User: Here is the target, the RQC P-site tRNA stabilizing factor from Acidobacteriota, possibly a single domain of it: MRLDLFLKATRLIARRTLAQKFCDAGMVSVNNSAAKSSREIKAGDKIEIKKGNRLTKVSVTQVPDKKQVSRQDAVNLYKIISEEVLHEDAPFEINLAAGEHNSEKADF

And here is the starting minibinder, 63 residues long: SLYERLLEIYEEAEGELNRYQYYEAKRIADQLEERGLENLSSEEMDLIFYVGMLIDDYEERNQ

A model of the two together, with the target as the first chain:
């Protein structure tokens, strides 16, 4: 199943057009890599969604056979691993992975 | 503004869109999204997400 359809089916991003825009903007990652809206999703995949200063990480439990899933059944398709609020104007990003280092190190 | 009209629809709906609210909310959400996500305030983004859930609920009920 495409990433954008999965995001919609789970209601993680309930509008497919919005899900596609999030992917195009690099605000969705699959297994620690920015993912295109067309990326095929599999059980066990880790999806991260950055919405402003909020970061939500989920694990895919199962991929539905159908594009439309009831809201009640949608919660069974994933597990929330973490939800984090990033600091606005954060002076230091000491816990970031590789890629952005401006404030991650003590040598500011 | 588009934000103020969408907020008005969201508040009037009280958790469930009628047919007229659905079509107008969908049109406004599309317009806000077309601006580019980087050009949306946090308030606009949150409202699009909340209204997006109501739009999805309407579509599920009315196919």

What is the site like?

Advisor: The target offers a hydrophobic patch of Ile13, Leu18, Phe22 and Met27, bordered by positively charged Lys8, Arg11, Arg15, Lys21, Lys51 and Arg71. The binder meets it with its second and third helices and the loop between them. All structures and binding outcomes here are computed predictions, not measurements.

User: I'll give changes in binder numbering, each against the parent sequence, the best design so far. What about p.Asp30Tyr with p.Asp56Glu? Asp30 forms a salt bridge with the target's Arg15, and Asp56 with its Lys8 and Arg11.

Advisor: Predicted binding is essentially unchanged, so the parent sequence stays. Tyr30 only grazes Arg15, and Glu56 bridges only to Lys8. New salt bridges from the binder's Asp57 and Glu59 may compensate.

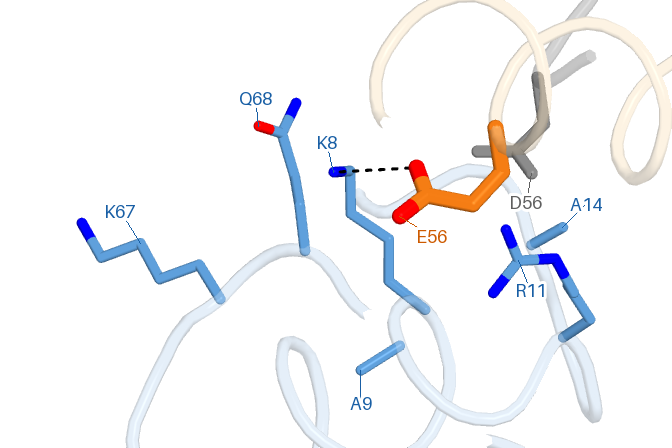
The change p.Asp56Glu near target Lys8 and Arg11, with the old side chain gray, the new one orange and target residues blue. Dashes in these pictures mark polar contacts in a single prediction; only those that persist from model to model count as bonds in the text.

User: And p.Met45Ile with p.Phe49Met? Both original residues touch the target's Phe22 and Lys51, and Phe49 also reaches Ile13 and Leu18.

Advisor: This mutant shows a predicted loss. The replacements keep those partners, but the binder's Asp46 loses its salt bridge to Lys51. Methionine may fill the patch less well than a flat ring.

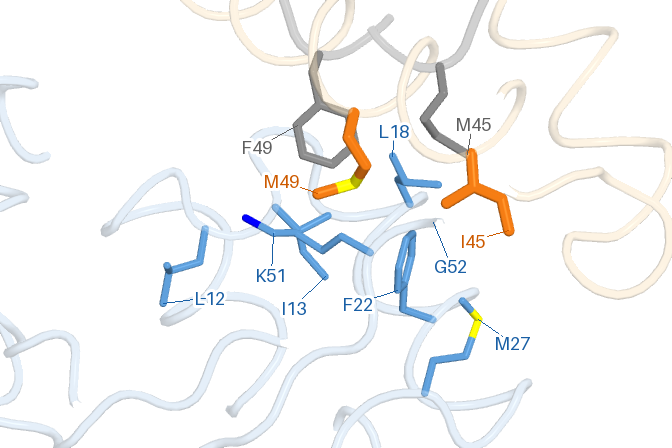
The changes p.Met45Ile and p.Phe49Met with target Ile13, Leu18, Phe22 and Lys51.

User: What about p.Glu34Tyr with p.Asp46Val? Glu34 brushes the target's Lys21, and Asp46 pairs with Lys51.

Advisor: Predicted binding is much weaker. Tyr34 still only skims Lys21, and Val46 makes no lasting contact. Removing two acids beside lysines probably costs electrostatic attraction.

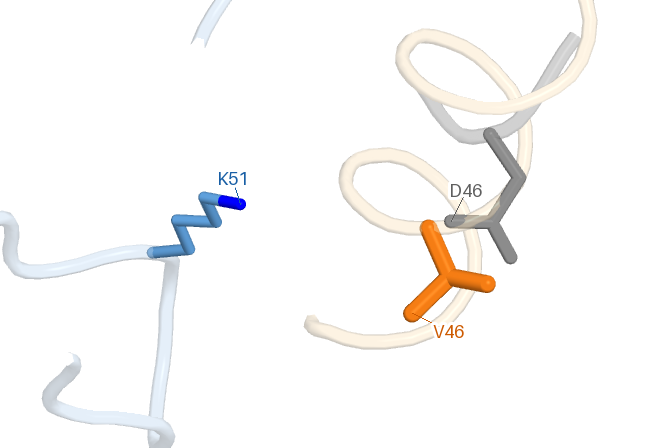
The change p.Asp46Val beside target Lys51.

User: How about p.Leu37Asn with p.Asp56Ser? Leu37 rests against the target's Lys21 and Phe22, while Asp56 has its two salt bridges.

Advisor: The result is a predicted loss. The binder shifts, Asn37 leaves the surface, and Ser56 scarcely reaches Arg11. A hydrophobic anchor and a charged one vanish together, so either could be responsible.

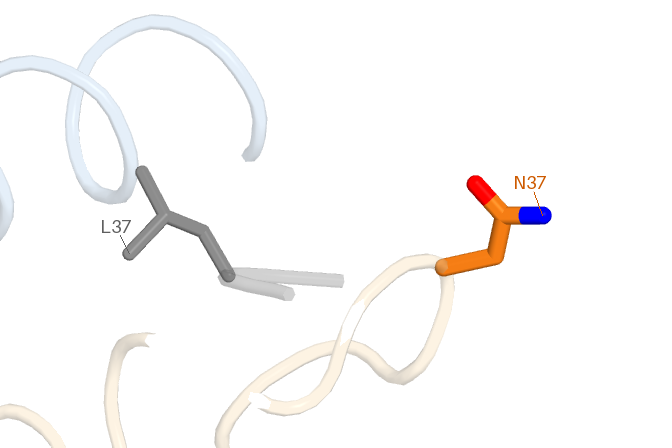
The change p.Leu37Asn, with the old binder overlaid on the new pose and no target residue near enough to draw.

User: And p.Asp46Glu with p.Phe49His, altering the Lys51 salt bridge and the ring on the hydrophobic patch?

Advisor: There is a large predicted loss. No reliable bound arrangement emerges, so contacts cannot be read. Histidine may be too polar for the patch, though the longer acid could also matter.

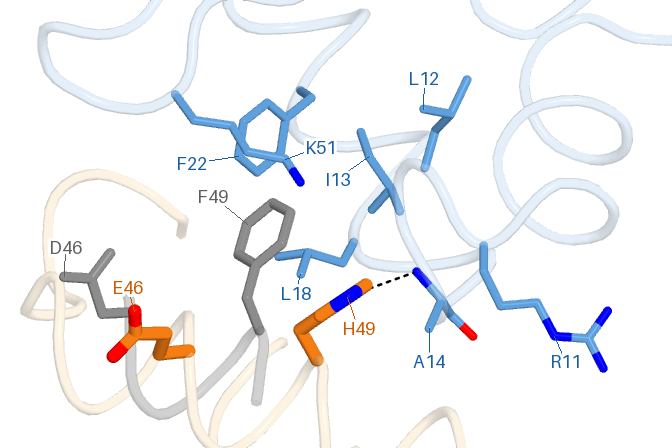
The changes p.Asp46Glu and p.Phe49His near target Leu18, Phe22 and Lys51.

User: What about p.Glu4Phe with p.Asp30Glu? Glu4, in the first helix, lies away from the target, and Asp30 pairs with Arg15.

Advisor: This brings a predicted gain, and both changes enter the parent sequence. Glu30 keeps the salt bridge, while Phe4 stays off the interface. The binder's Leu37 now reaches Met27, and its Ile55 meets Arg15. The longer acid may allow better seating, but neither change is tested alone.

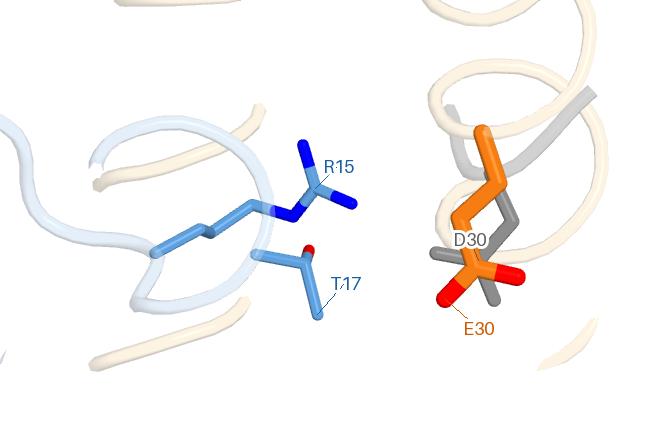
The change p.Asp30Glu beside target Arg15 and Thr17.

User: And p.Ala29Val with p.Glu60Lys? Ala29 grazes the target's Arg15, and Glu60 pairs with Arg11.

Advisor: Predicted binding becomes far weaker. Lys60 puts positive charge beside the target's Lys8 and Arg11, which likely repels. Val29 leans on Arg15, and the binder's Glu30 and Glu34 lose their salt bridges.

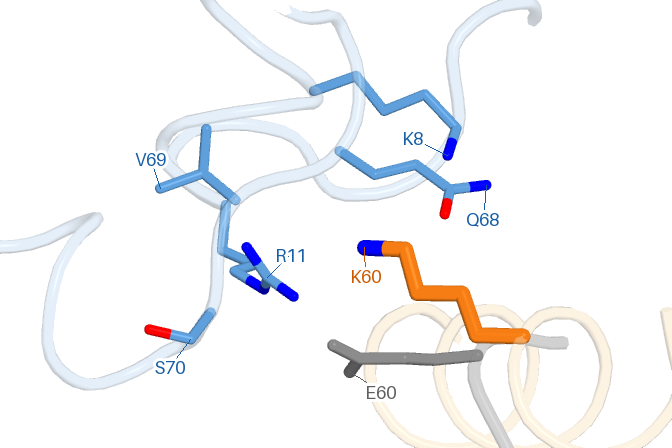
The change p.Glu60Lys near target Lys8, Arg11 and Gln68.

User: How about p.Glu34Met with p.Asp46Glu? In this parent sequence, Glu34 pairs with the target's Lys21 and Asp46 with Lys51.

Advisor: A large predicted loss follows, and both bridges disappear. Met34 has no charge to offer, while Glu46 keeps its charge but fails to engage, suggesting that length matters there too.

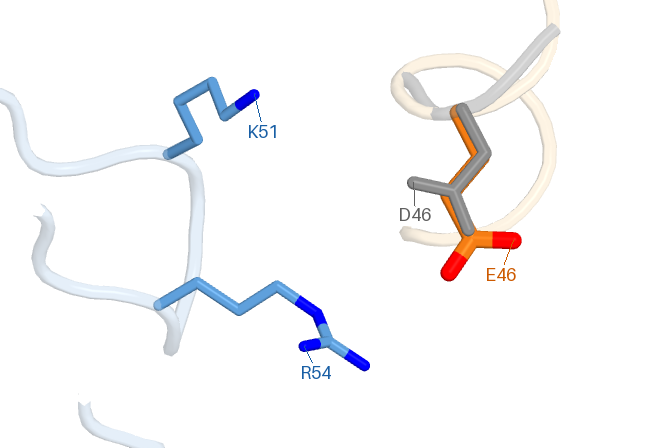
The change p.Asp46Glu with target Lys51 and Arg54.

User: What about p.Glu34Ala with p.Leu37Ser? Both original residues contact Lys21, and Leu37 also touches Phe22 and Met27.

Advisor: Predicted binding is much weaker, and the binder's placement becomes uncertain. The small replacements probably give up both charge pairing and hydrophobic cover at this edge.

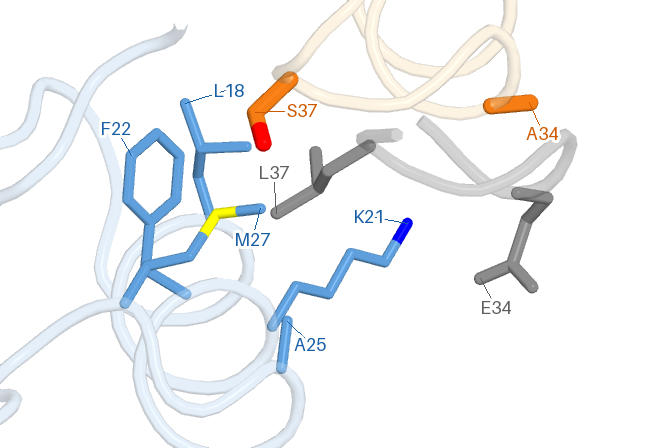
The changes p.Glu34Ala and p.Leu37Ser near target Lys21, Phe22 and Met27.

User: And p.Met45Tyr with p.Phe49Val, at the two positions against the target's Phe22 and Lys51?

Advisor: The pair gives a large predicted loss, without a trustworthy complex to inspect. Valine may leave the patch underfilled, and tyrosine may crowd its rim.

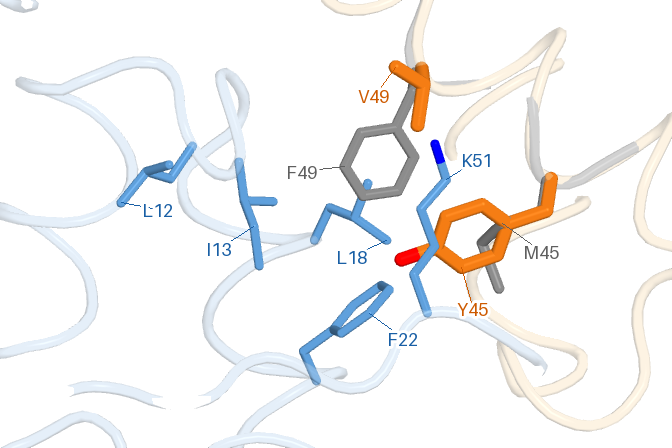
The changes p.Met45Tyr and p.Phe49Val, overlaid on the earlier design's pose, near target Leu18, Phe22 and Lys51.

User: How about p.Glu34Asp with p.Glu43Arg? Glu34 pairs with Lys21, and Glu43 has no regular target partner.

Advisor: Predicted binding is stronger, so the parent sequence takes both changes. Asp34 keeps the bridge, and the binder's Glu33 now pairs with Lys21 too. The shorter acid may position that lysine for sharing. Arg43 stays off the interface, but its contribution cannot be separated.

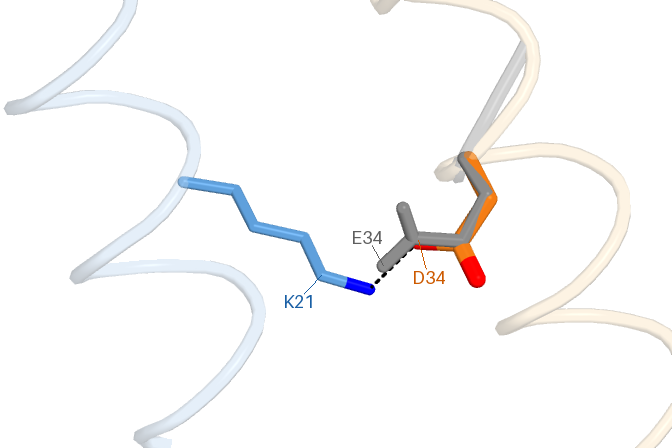
The change p.Glu34Asp beside target Lys21, with the old binder overlaid on the new pose.

User: What about p.Gly52Asn with p.Ile55Leu? Gly52 skims the target's Ala14 and Arg15, and Ile55 lies against Arg15.

Advisor: That is a predicted loss. Both new residues touch Arg15, and Asn52 also meets Leu18. Arg15 trades its bridge with the binder's Glu33 for one with Glu59, so the changes may displace it.

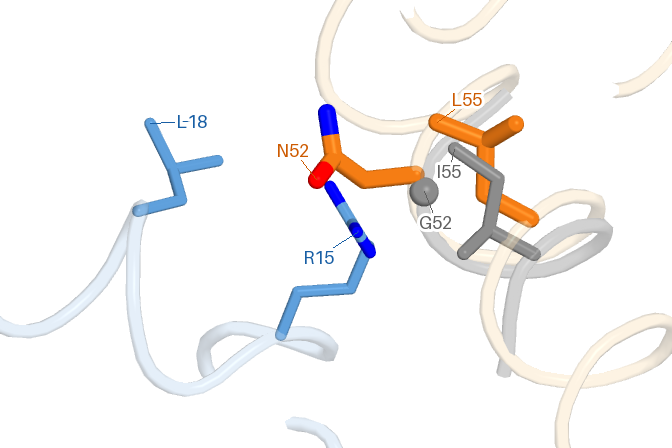
The changes p.Gly52Asn and p.Ile55Leu with target Arg15 and Leu18.

User: And p.Arg35Met with p.Met45Phe? Arg35 is off the interface, while Met45 touches Phe22 and Lys51.

Advisor: Predicted binding weakens. Met35 remains uninvolved, and Phe45 adds the target's Met27 and Gly52 to its neighbors. These extra contacts do not explain the result.

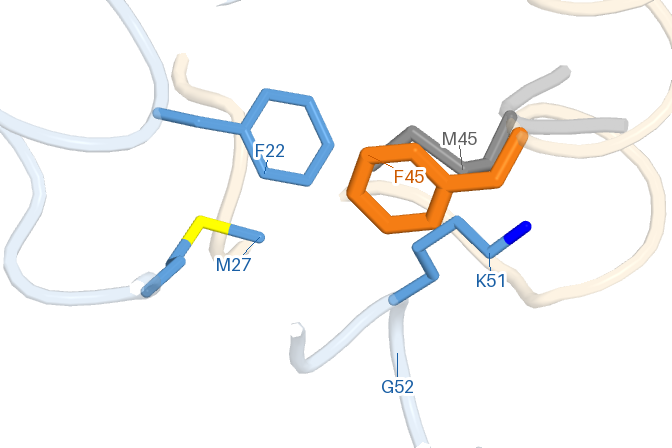
The change p.Met45Phe among target Phe22, Met27, Lys51 and Gly52.

User: How about p.Phe49Met, on the hydrophobic patch, with p.Ile55Leu, against Arg15?

Advisor: Here predicted binding is weaker. Both keep their partners, but the binder loses salt bridges from Glu33 to Arg15 and from Asp56 to Arg11. Arg15 again turns to Glu59, hinting that Leu55 may favor that switch.

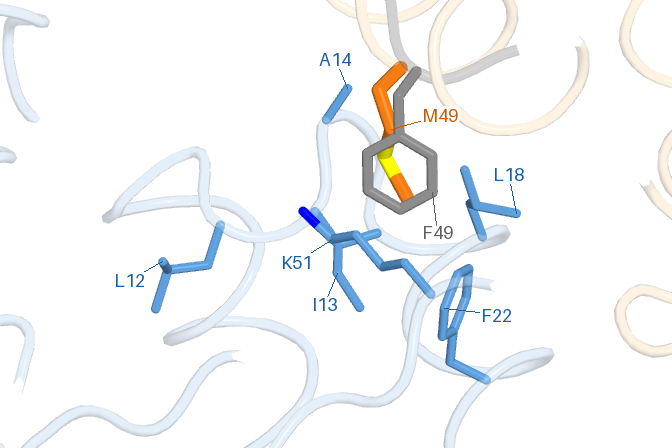
The change p.Phe49Met against target Ile13, Leu18, Phe22 and Lys51.

User: What if p.Arg35Met, away from the target, accompanies p.Gly52Asn, near Ala14 and Arg15?

Advisor: The predicted loss is large, even though Asn52 hydrogen-bonds to Arg15. The helix may need glycine's small size to approach closely, although Met35 could contribute.

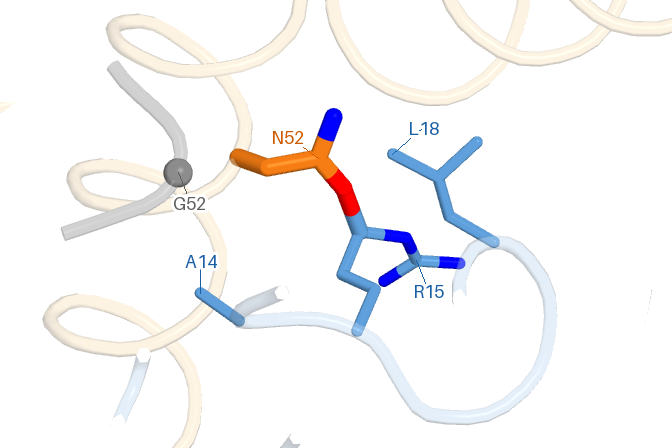
The change p.Gly52Asn near target Ala14, Arg15 and Leu18.

User: And p.Glu38Pro with p.Gly52Asn? Glu38, in the loop, brushes the target's Met27, and Gly52 sits by Arg15.

Advisor: Predicted binding is far weaker. Pro38 loses touch with the target and may strain the loop, while Asn52 makes the same hydrogen bond. Three different pairings with Asn52 fare poorly, which points toward limited room there.

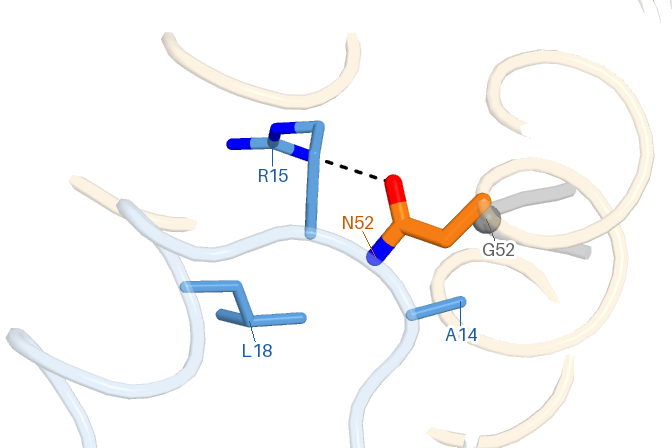
The change p.Gly52Asn beside target Ala14, Arg15 and Leu18.

User: What about p.Met53Glu with p.Ile55Leu? Met53 lies along the target's Arg11 and Arg71, with a backbone hydrogen bond to Arg71, and Ile55 touches Arg15.

Advisor: This mutant has a predicted loss. Glu53 forms a salt bridge with Arg71 but gives up methionine's other contacts, while Leu55 still meets Arg15. Covering the arginines' hydrocarbon stems may matter more than another acid, though Leu55 could also be responsible.

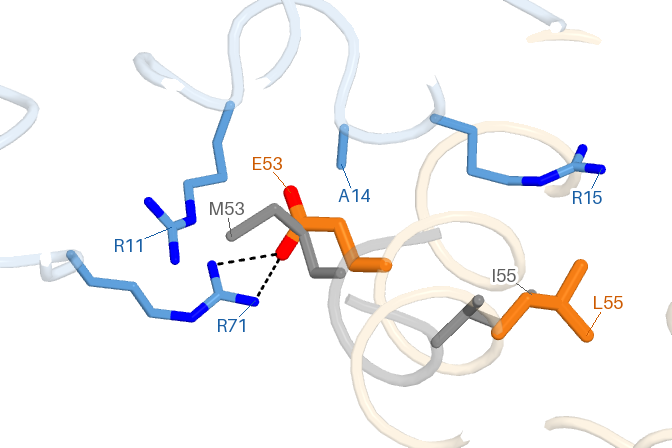
The changes p.Met53Glu and p.Ile55Leu near target Arg11, Arg15 and Arg71.

User: Which design comes out best overall?

Advisor: The one carrying p.Glu4Phe, p.Asp30Glu, p.Glu34Asp and p.Glu43Arg. It has a confidently modelled interface and stronger predicted binding than the start: SLYFRLLEIYEEAEGELNRYQYYEAKRIAEQLEDRGLENLSSREMDLIFYVGMLIDDYEERNQ

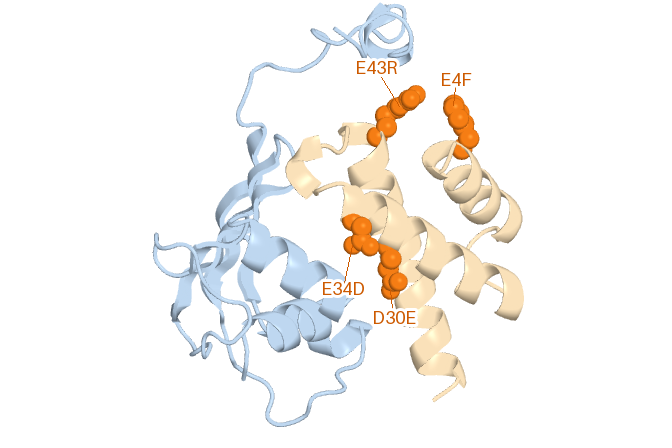
The final complex, with the target pale blue, the binder pale orange and side chains that differ from the start as orange spheres.

User: So what does this target want from a binder?

Advisor: The predictions favor a hydrophobic center ringed by acids. The binder's Phe49 covers the target's Ile13, Leu18 and Phe22, flanked by Leu37 and Met45, while Met53 and Ile55 lie against arginines. Around them, Glu33 pairs with Arg15 and Lys21, Asp34 with Lys21, Asp56 with Lys8 and Arg11, Asp57 with Arg71, and Glu60 with Arg11. Glu30 and Asp46 also look worth keeping, although their bridges are not among the final model's main contacts.

Because changes come in pairs, individual effects remain inferences. The predictions disfavor positive charge at binder position 60, uncharged residues at 34, polar ones at 37, asparagine at 52, leucine at 55, and the replacements tried at 45, 46, 49 and 53. They favor preserving the center and adjusting the length of the acids at 30 and 34.